# Reading an antibody interface on a PemK/MazF family toxin

Target, a type II toxin-antitoxin system PemK/MazF family toxin from Sphingomonas: MALTRGDVVLVAEGKPRPVVIIQSDSLPTPDAVLICPLTSFLIDAPIYRPTIGPSATNGLIVTSQLMLDRVTPARRTRIDRAIGRLSDPDMERLALALIVLLDLVG

Starting antibody, heavy chain then light chain, each numbered sequentially from its first residue: VH: EVQLVESGGGLVQPGGSLRLSCAASGFRFKLTSFHWVRQAPGKGLEWVASIIVVLGRSYYADSVKGRFTISADTSKNTAYLQMNSLRAEDTAVYYCARTDISTPAGWALDYWGQGTLVTVSS VL: DIQMTQSPSSLSASVGDRVTITCRASQSVSIMLAWYQQKPGKAPKLLIYSATKLLSGVPSRFSGSRSGTDFTLTISSLQPEDFATYYCQQYFDYPYTFGQGTKVEIK

Structure prediction before any mutation:
Amino acid sequence: MALTRGDVVLVAEGKPRPVVIIQSDSLPTPDAVLICPLTSFLIDAPIYRPTIGPSATNGLIVTSQLMLDRVTPARRTRIDRAIGRLSDPDMERLALALIVLLDLVG
Amino acid sequence: EVQLVESGGGLVQPGGSLRLSCAASGFRFKLTSFHWVRQAPGKGLEWVASIIVVLGRSYYADSVKGRFTISADTSKNTAYLQMNSLRAEDTAVYYCARTDISTPAGWALDYWGQGTLVTVSS
Amino acid sequence: DIQMTQSPSSLSASVGDRVTITCRASQSVSIMLAWYQQKPGKAPKLLIYSATKLLSGVPSRFSGSRSGTDFTLTISSLQPEDFATYYCQQYFDYPYTFGQGTKVEIK
């Protein structure tokens, strides 16, 4: 399965969980890919838990949050299927929040 | 204190060009997104363009695509709107507004400039 | 494109009245909805973000609510300084769009 940055996919490691592929398409790694988990358990933490609204495009059925504090590799063999893609504004929100969280601009 | 100061408005003939400036101070320019919102006389608000400065990504309303260009210069802490091929329907007050993810307002337009008037008339 | 339909277009009310303004999105915008106040000759000011959250420094008589794609701005006890035009705005997806505005006039 071809995986692209911004894809919303299901990972079957324990409970099935939606995640976003965040790894650059130009920097592939052999066994795993960096992902950001999605959760429907919402908290008031707008920078490291940005809210993503459900849409037909992203394949989510409930309001979810990106877990930017839980970026982790996922084995490629554990990725079940793509369910959608994040919209452009949601990808920009993810990128900017991650820059702030990791203090990449100082 | 946060300040956004627009300049560059004026009277221009149809087909002409203007460049609007939005001088920013009192916050970290590079971590900010800038938005141009216009208001025709006696009318409501219309989003025109946005730029996410650190990502270099820009977005435009369909009514201005191909004619307007939003940009930012981090060395001058200034956002710009280059307006080409101006039409009568572009006549409006143009506001510069920002979003700053590090504030509680997050992705909303929490500060607005005073506006600059653009009049497109023969 | 996501259309924001705002109602009423205008209203007149007395000081102390409860005022309700509604805004309906043509499709889901999640909680990504803001309310702005604009006085004549001035720039808009942010009142409410994330559909329900009051910006610091905004009087507590202002509140926002959401039911699906229907959003409401409420002024619990109208004051003379609340004479203005109010706009909703979605920031869920591009193009960002505003409602047509609601002019609130003091009777």
């Amino acid at each position: 399965m071809a995986l692209t940055r911004g894809d919303v996919v299901l990972v079957a490691e324990g409970k099935p969980r939606p995640v976003v592929i965040i790894q650059s398409d130009s920097l592939p790694t052999p066994d795993a890919v960096l992902i950001c988990p999605l959760t429907s358990f919402l908290i008031d933490a707008p920078i490291y838990r940005p809210t993503i609204g459900p849409s037909a495009t992203n394949g989510l059925i409930v309001t979810s949050q990106l877990m930017l504090d839980r970026v982790t590799p996922a084995r490629r063999t554990r990725i079940d299927r793509a369910i959608g893609r994040l919209s452009d504004p949601d990808m920009e929100r993810l990128a900017l929040a991650l820059i702030v969280l990791l203090d990449l601009v100082g | 204190e946060v300040q956004l100061v627009e300049s560059g408005g004026g009277l221009v003939q149809p087909g002409g060009s203007l460049r609007l400036s939005c001088a920013a101070s009192g916050f970290r320019f590079k971590l900010t997104s800038f938005h141009w919102v216009r208001q025709a006389p006696g009318k409501g608000l219309e989003w025109v363009a946005s730029i996410i400065v650190v990502l270099g990504r820009s977005y435009y309303a369909d009514s201005v695509k191909g004619r307007f260009t939003i940009s930012a210069d981090t060395s001058k802490n200034t956002a710009y709107l280059q307006m080409n091929s101006l039409r009568a329907e572009d006549t409006a007050v143009y506001y510069c507004a920002r979003t700053d993810i590090s504030t509680p307002a997050g992705w909303a337009l929490d500060y607005w400039g005073q506006g600059t008037l653009v009049t497109v008339s023969s | 494109d996501i259309q924001m339909t705002q109602s009423p277009s205008s209203l007149s009310a007395s000081v102390g009245d409860r005022v309700t303004i509604t805004c309906r999105a043509s499709q889901s915008v999640s909680i990504m909805l803001a309310w702005y106040q604009q006085k004549p000759g001035k720039a808009p000011k942010l009142l409410i973000y994330s559909a329900t959250k009051l910006l610091s420094g905004v009087p507590s008589r202002f509140s926002g609510s959401r039911s699906g794609t229907d959003f409401t701005l409420t002024i619990s006890s109208l004051q003379p300084e609340d004479f203005a035009t109010y706009y909703c705005q979605q920031y869920f997806d591009y193009p960002y769009t505003f409602g047509q505005g609601t002019k609130v006039e003091i009777k």

Every structure and every binding outcome described here is computed; none of it has been measured.

## First looks at CDR-L1, CDR-H3 and CDR-H2

Is the antibody a worse binder after light-chain S30->V than the parent, here the starting antibody, is?

Result: No, it is predicted to bind about the same, and the parent stays. S30 sits in CDR-L1, where it only grazes the target's T51, G53 and T63. V30 is no more engaged, touching T51 and G53 lightly. Nearby, light-chain F92 gains a backbone H-bond to the target's R93 but stops packing on G53, and light-chain Y96 loses its H-bond to R93. A plausible reading is that these small gains and losses cancel.

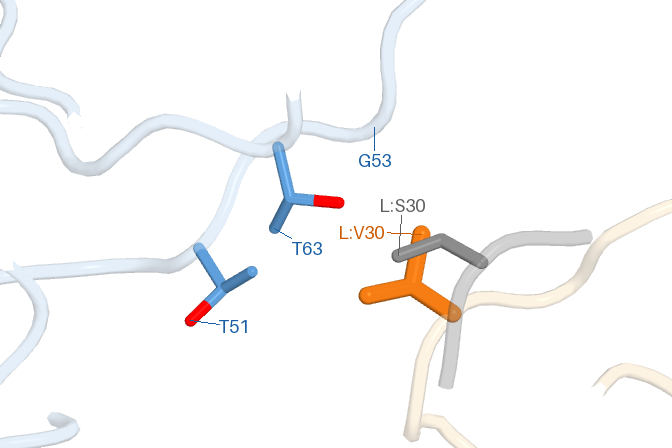
Close-up of light-chain S30->V with the target's T51, G53 and T63; the old side chain is gray, the new one orange and the target's residues blue. Throughout, dashed lines are the polar contacts of just the one model drawn; the discussion ignores those that don't recur across predictions.

Assume heavy-chain W107->Y is introduced. Is binding to the target predicted to drop?

Result: No, it is predicted to stay level, so the parent is unchanged. W107, in CDR-H3, packs against the target's R93 and L96. Y107 keeps the R93 contact, gives up L96, and adds an H-bond from its side chain to the backbone of R93. Light-chain F92 also loses its packing on the target's G53, and light-chain Y96 its H-bond to R93. The new polar contact probably does no more than offset what is lost.

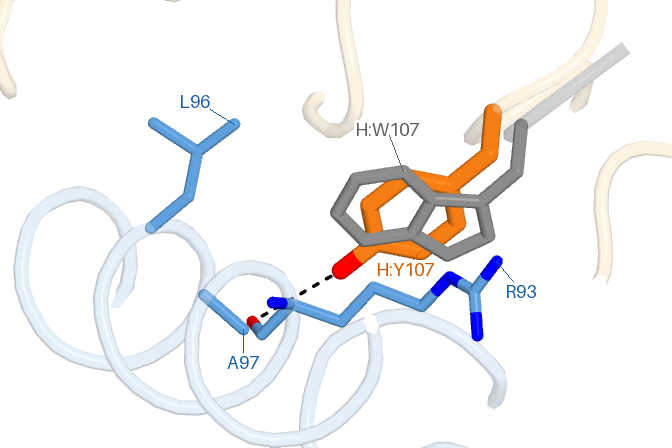
Close-up of heavy-chain W107->Y with the target's R93, L96 and A97.

Does heavy-chain L55->D weaken the interaction between the antibody and the target?

Result: Yes, the predicted interaction is far weaker, and the mutation is dropped. L55, in CDR-H2, packs on the target's E92 and A95. With D55, the model cannot settle the side chain against the target with any confidence. The likely reason is charge: an acid replaces a greasy side chain right beside the target's own acid, E92.

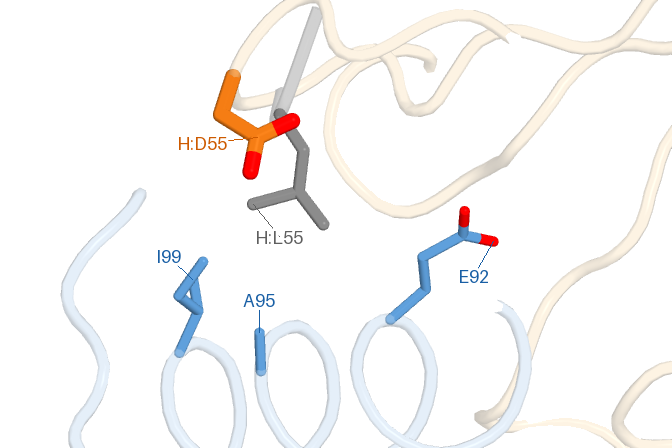
Close-up of heavy-chain L55->D with the target's E92, A95 and I99.

## Light-chain position 32

Any binding benefit from light-chain M32->Y?

Result: Yes, a large predicted benefit, and this antibody becomes the parent. M32, in CDR-L1, packs on the target's R93. Y32 still does, and its side chain also H-bonds to R93 and to the backbone of T51. Contacts shift elsewhere too: heavy-chain L55 moves from the target's E92 and A95 to L96, heavy-chain V54 packs on V105, light-chain F92 gains a backbone H-bond to R93, and heavy-chain W107 lets go of L96. Tyrosine likely suits this spot because it pairs an aromatic ring with a polar hydroxyl.

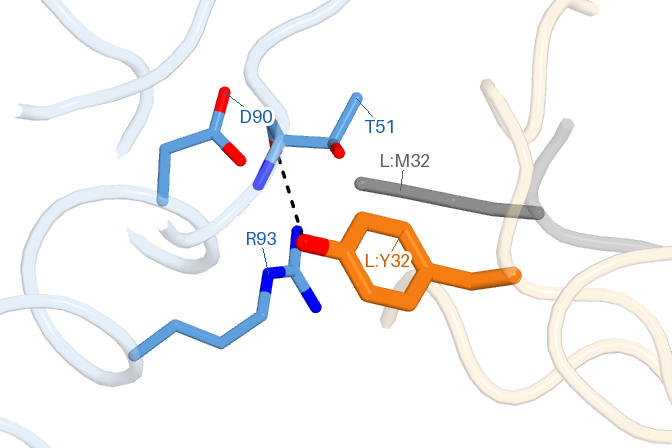
Close-up of light-chain M32->Y with the target's T51, D90 and R93.

Would light-chain Y32->F be considered an affinity-maturing change?

Result: No, it is predicted to erode affinity, and Y32 stays in the parent. This round is a clean probe, since phenylalanine is tyrosine without the hydroxyl. F32 still packs on the target's R93, but the H-bonds to R93 and to the backbone of T51 are gone, with no other contact change noted. The inference is that the hydroxyl earns part of the tyrosine's value.

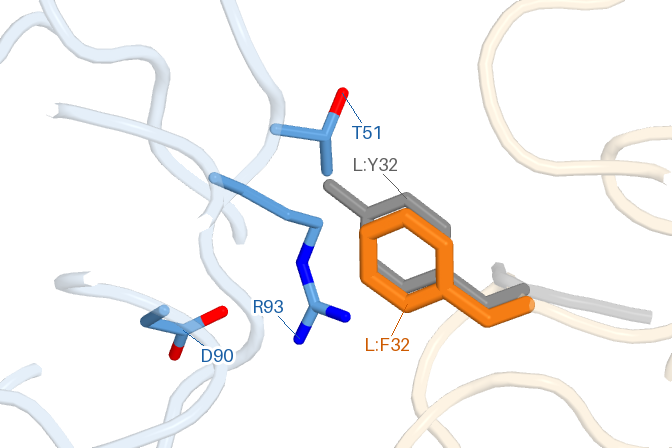
Close-up of light-chain Y32->F with the target's T51, D90 and R93.

Is the antibody a worse binder after light-chain Y32->N than the parent is?

Result: Yes, it is predicted to bind far worse, and the parent holds. N32 is polar but has no ring, and it makes only faint contact with the target's D90 and R93. Light-chain S30 picks up an H-bond to the backbone of G53, and heavy-chain L55 returns to E92 and A95, leaving L96. Heavy-chain V54 loses V105, and light-chain F92 loses its backbone H-bond to R93. Polarity without an aromatic ring seems a poor substitute here.

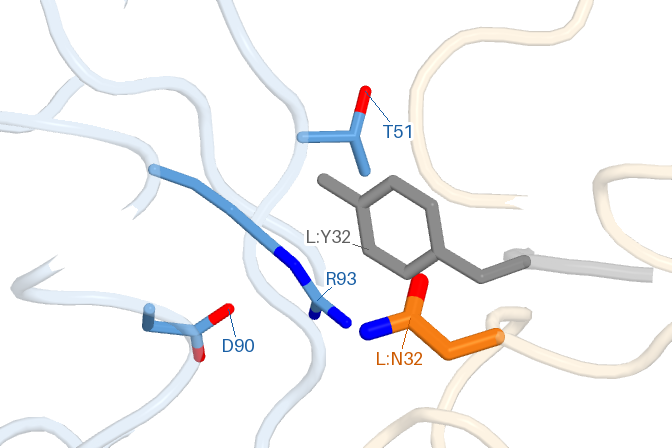
Close-up of light-chain Y32->N with the target's T51, D90 and R93.

## CDR-H2, then the tip of CDR-H3

Assume heavy-chain Y59->F is introduced. Is binding to the target predicted to drop?

Result: Yes, it is predicted to drop a long way, and the parent keeps Y59. This CDR-H2 tyrosine H-bonds to the target's E92 and packs on it; F59 merely brushes E92. Other contacts go as well: heavy-chain V54 with V105, heavy-chain L55 with L96, and the light-chain Y32 H-bond to R93. Light-chain Y91 gains a backbone H-bond to R93. The probable cause is the missing hydroxyl, which leaves the charged E92 without a polar partner at this position.

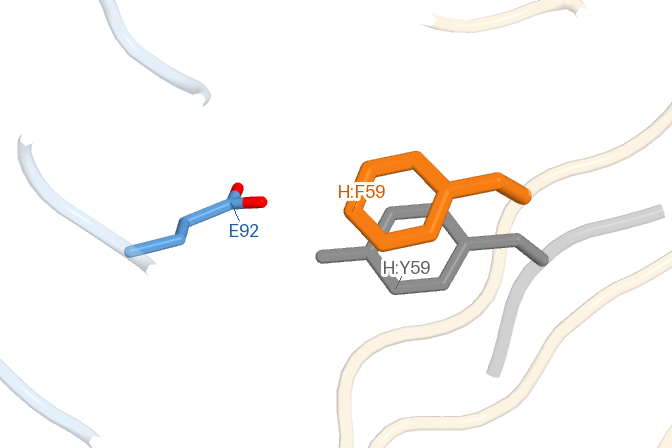
Close-up of heavy-chain Y59->F with the target's E92.

Does heavy-chain L55->M weaken the interaction between the antibody and the target?

Result: No, the interaction is predicted to be essentially unaffected, and the parent stays as it is. L55 packs on the target's L96 in this parent; M55 packs on L96 and also on A95. Leucine and methionine are both nonpolar and similar in size, which probably explains why one stands in for the other.

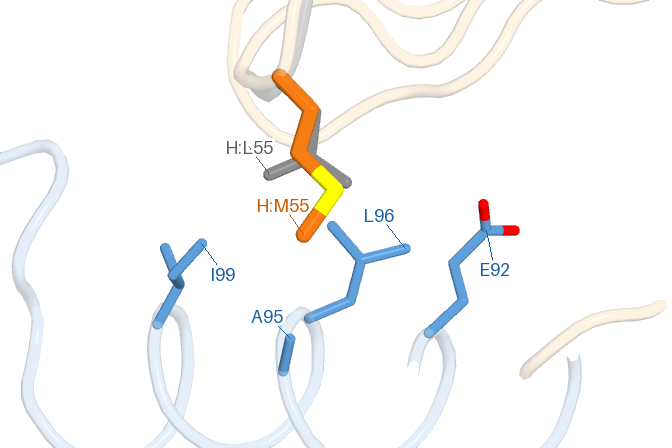
Close-up of heavy-chain L55->M with the target's E92, A95, L96 and I99.

Any binding benefit from heavy-chain W107->Y, now that light-chain Y32 is in the parent?

Result: Yes, a plain predicted benefit, and the mutation is carried forward. In this parent W107 packs on the target's P50, R93 and A97. Y107 keeps only the R93 packing but adds a side-chain H-bond to the backbone of R93. That H-bond may outweigh the lost packing. The same swap is neutral in the starting antibody, where light-chain contacts to G53 and R93 disappear alongside it; no such loss appears here, though the contacts cannot prove that this makes the difference.

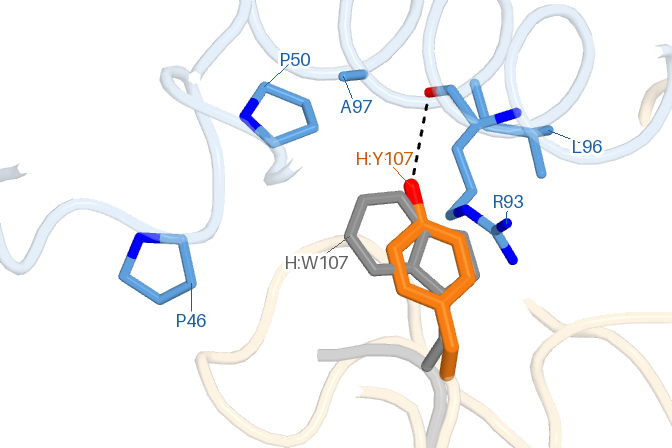
Close-up of heavy-chain W107->Y with the target's P46, P50, R93, L96 and A97.

## CDR-L3 and a return to CDR-L1

Would light-chain D93->Y be considered an affinity-maturing change?

Result: No, it is predicted to erode affinity severely, and D93 remains in the parent. D93 sits in CDR-L3 and packs on the target's P89. Y93 packs on P89 as well, so the listed contacts do not explain the loss. The tyrosine is much bulkier and lacks the aspartate's charge, but which of these matters, if either, stays open.

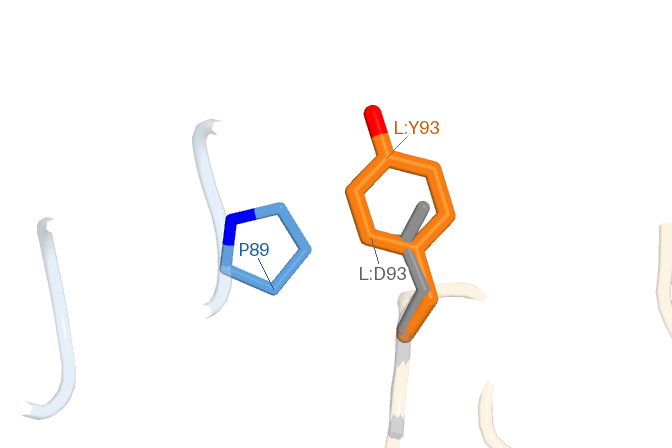
Close-up of light-chain D93->Y with the target's P89.

Is the antibody a worse binder after light-chain Y32->S than the parent is?

Result: Yes, it is predicted to bind far worse, and the parent is kept. Y32 packs on the target's R93 and H-bonds to R93 and to the backbone of T51. S32 has no reliable placement against the target at all. Serine does carry a hydroxyl, but it is small and has no ring, so it probably cannot replace the tyrosine's contacts.

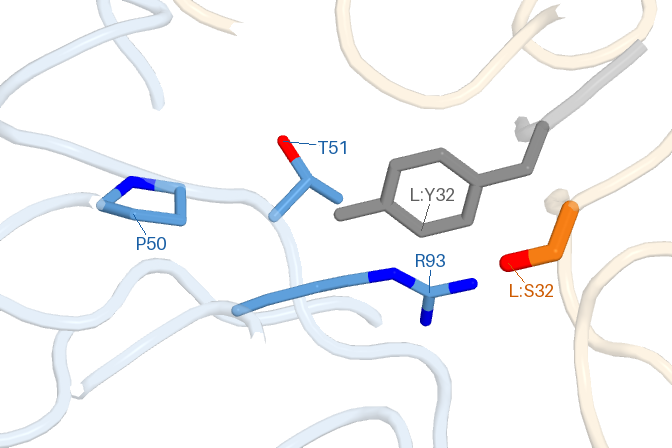
Close-up of light-chain Y32->S with the target's P50, T51 and R93.

## Heavy-chain position 102

Assume heavy-chain S102->M is introduced. Is binding to the target predicted to drop?

Result: Yes, it is predicted to drop sharply, and S102 stays. This CDR-H3 serine packs on the target's V100. M102 does too, and reaches I47 as well. Around it, though, heavy-chain R57 loses its salt bridge with E92, L55 trades L96 for A95, and I101 trades V100 for A97, while L31 gains V100. The longer side chain may be disturbing its neighbours, at a cost its own extra contact does not repay.

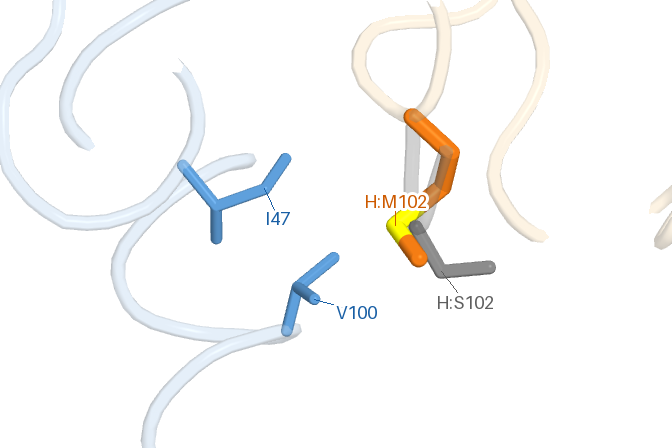
Close-up of heavy-chain S102->M with the target's I47 and V100.

Does heavy-chain S102->N weaken the interaction between the antibody and the target?

Result: Yes, the predicted interaction is weaker, and the parent is unchanged. N102 has only loose contact with the target's I47 and V100, where S102 packs on V100. Light-chain Y91 gains a backbone H-bond to R93, which does not rescue the design. Asparagine is polar and methionine is not, yet both do worse than serine, so size is the likelier common problem.

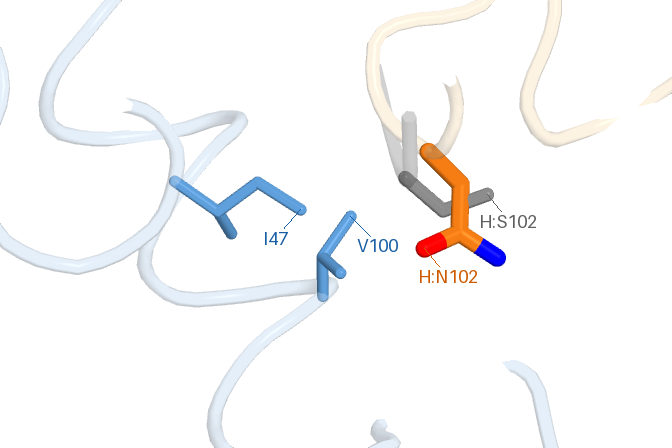
Close-up of heavy-chain S102->N with the target's I47 and V100.

## The light-chain edge

Any binding benefit from light-chain S30->V in the current parent?

Result: Yes, a plain predicted benefit, and V30 joins the parent. S30 makes only passing contact with the target's T51 and G53, while V30 packs on G53. In the starting antibody, where this swap is neutral, V30 never makes that firmer contact. Valine's larger nonpolar surface is the likely source of the gain.

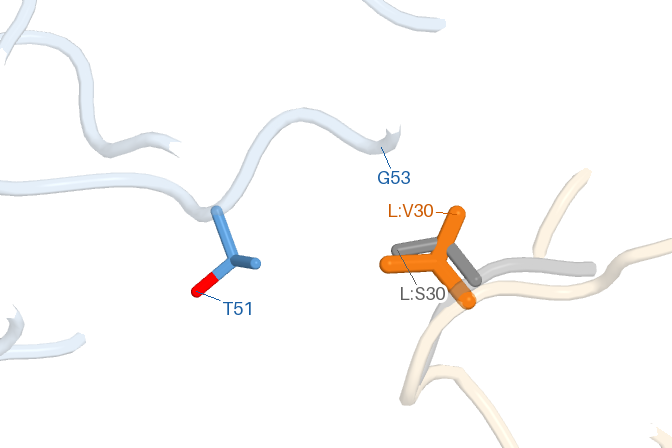
Close-up of light-chain S30->V with the target's T51 and G53.

Would light-chain F92->Y be considered an affinity-maturing change?

Result: No, affinity is predicted to stay flat, and F92 is retained. F92, in CDR-L3, packs on the target's R93 and makes a backbone H-bond to it. Y92 keeps both, packs on P89, and adds side-chain H-bonds to S87 and D90; heavy-chain R28 also gains an H-bond to the backbone of G106. The contacts do not show why these additions bring no gain.

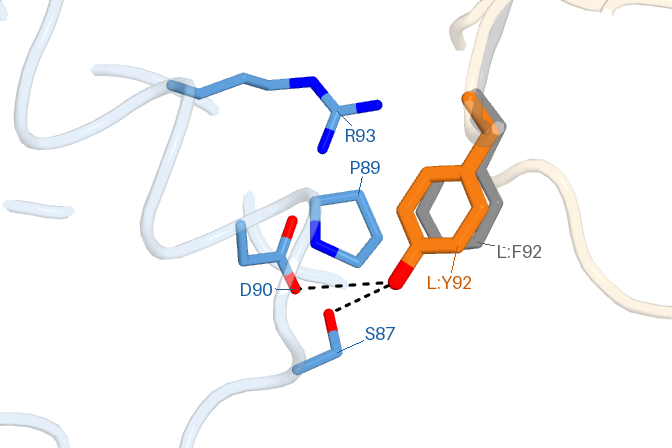
Close-up of light-chain F92->Y with the target's S87, P89, D90 and R93.

## The final antibody and what this target wants

The best design overall carries light-chain S30->V/M32->Y and heavy-chain W107->Y, and is predicted to bind far better than the starting antibody: VH: EVQLVESGGGLVQPGGSLRLSCAASGFRFKLTSFHWVRQAPGKGLEWVASIIVVLGRSYYADSVKGRFTISADTSKNTAYLQMNSLRAEDTAVYYCARTDISTPAGYALDYWGQGTLVTVSS VL: DIQMTQSPSSLSASVGDRVTITCRASQSVVIYLAWYQQKPGKAPKLLIYSATKLLSGVPSRFSGSRSGTDFTLTISSLQPEDFATYYCQQYFDYPYTFGQGTKVEIK

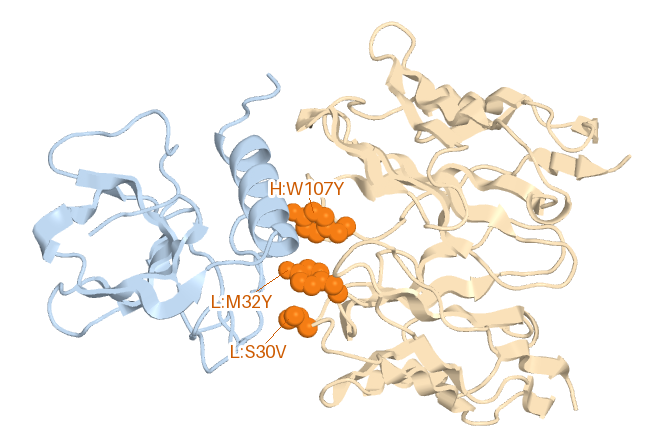
The whole final complex, with the target pale blue, the antibody pale orange, and the side chains that differ from the start shown as orange spheres.

The predictions favor building around the target's R93. Light-chain position 32 wants a tyrosine, with both its ring and its hydroxyl: phenylalanine is worse, and asparagine and serine are far worse. Heavy-chain position 107 takes tyrosine well, though its advantage over tryptophan appears only once light-chain Y32 is present.

The target's E92 wants a polar or positively charged partner. Heavy-chain Y59 needs its hydroxyl there, and heavy-chain R57 forms a salt bridge with E92, though R57 itself is never varied. Next door, heavy-chain position 55 should stay nonpolar, as leucine or methionine, and an acid should be avoided.

Near the target's V100, heavy-chain position 102 favors a small serine over larger side chains. Beside G53, light-chain position 30 favors valine in the later parent but gains nothing from it in the first. Light-chain D93 is best left alone, at least as far as tyrosine is concerned, while light-chain position 92 accepts phenylalanine or tyrosine equally.

Other contacts in the final model look sensible but are untested: light-chain K53 with the target's D44, heavy-chain R28 with D103, and the nonpolar heavy-chain residues L31, I52, V54 and I101 against the greasy patch around L96, I99, V100 and V105. The broader caution is that added contacts alone do not guarantee a better prediction, and that the same mutation can fare differently once its neighbours change.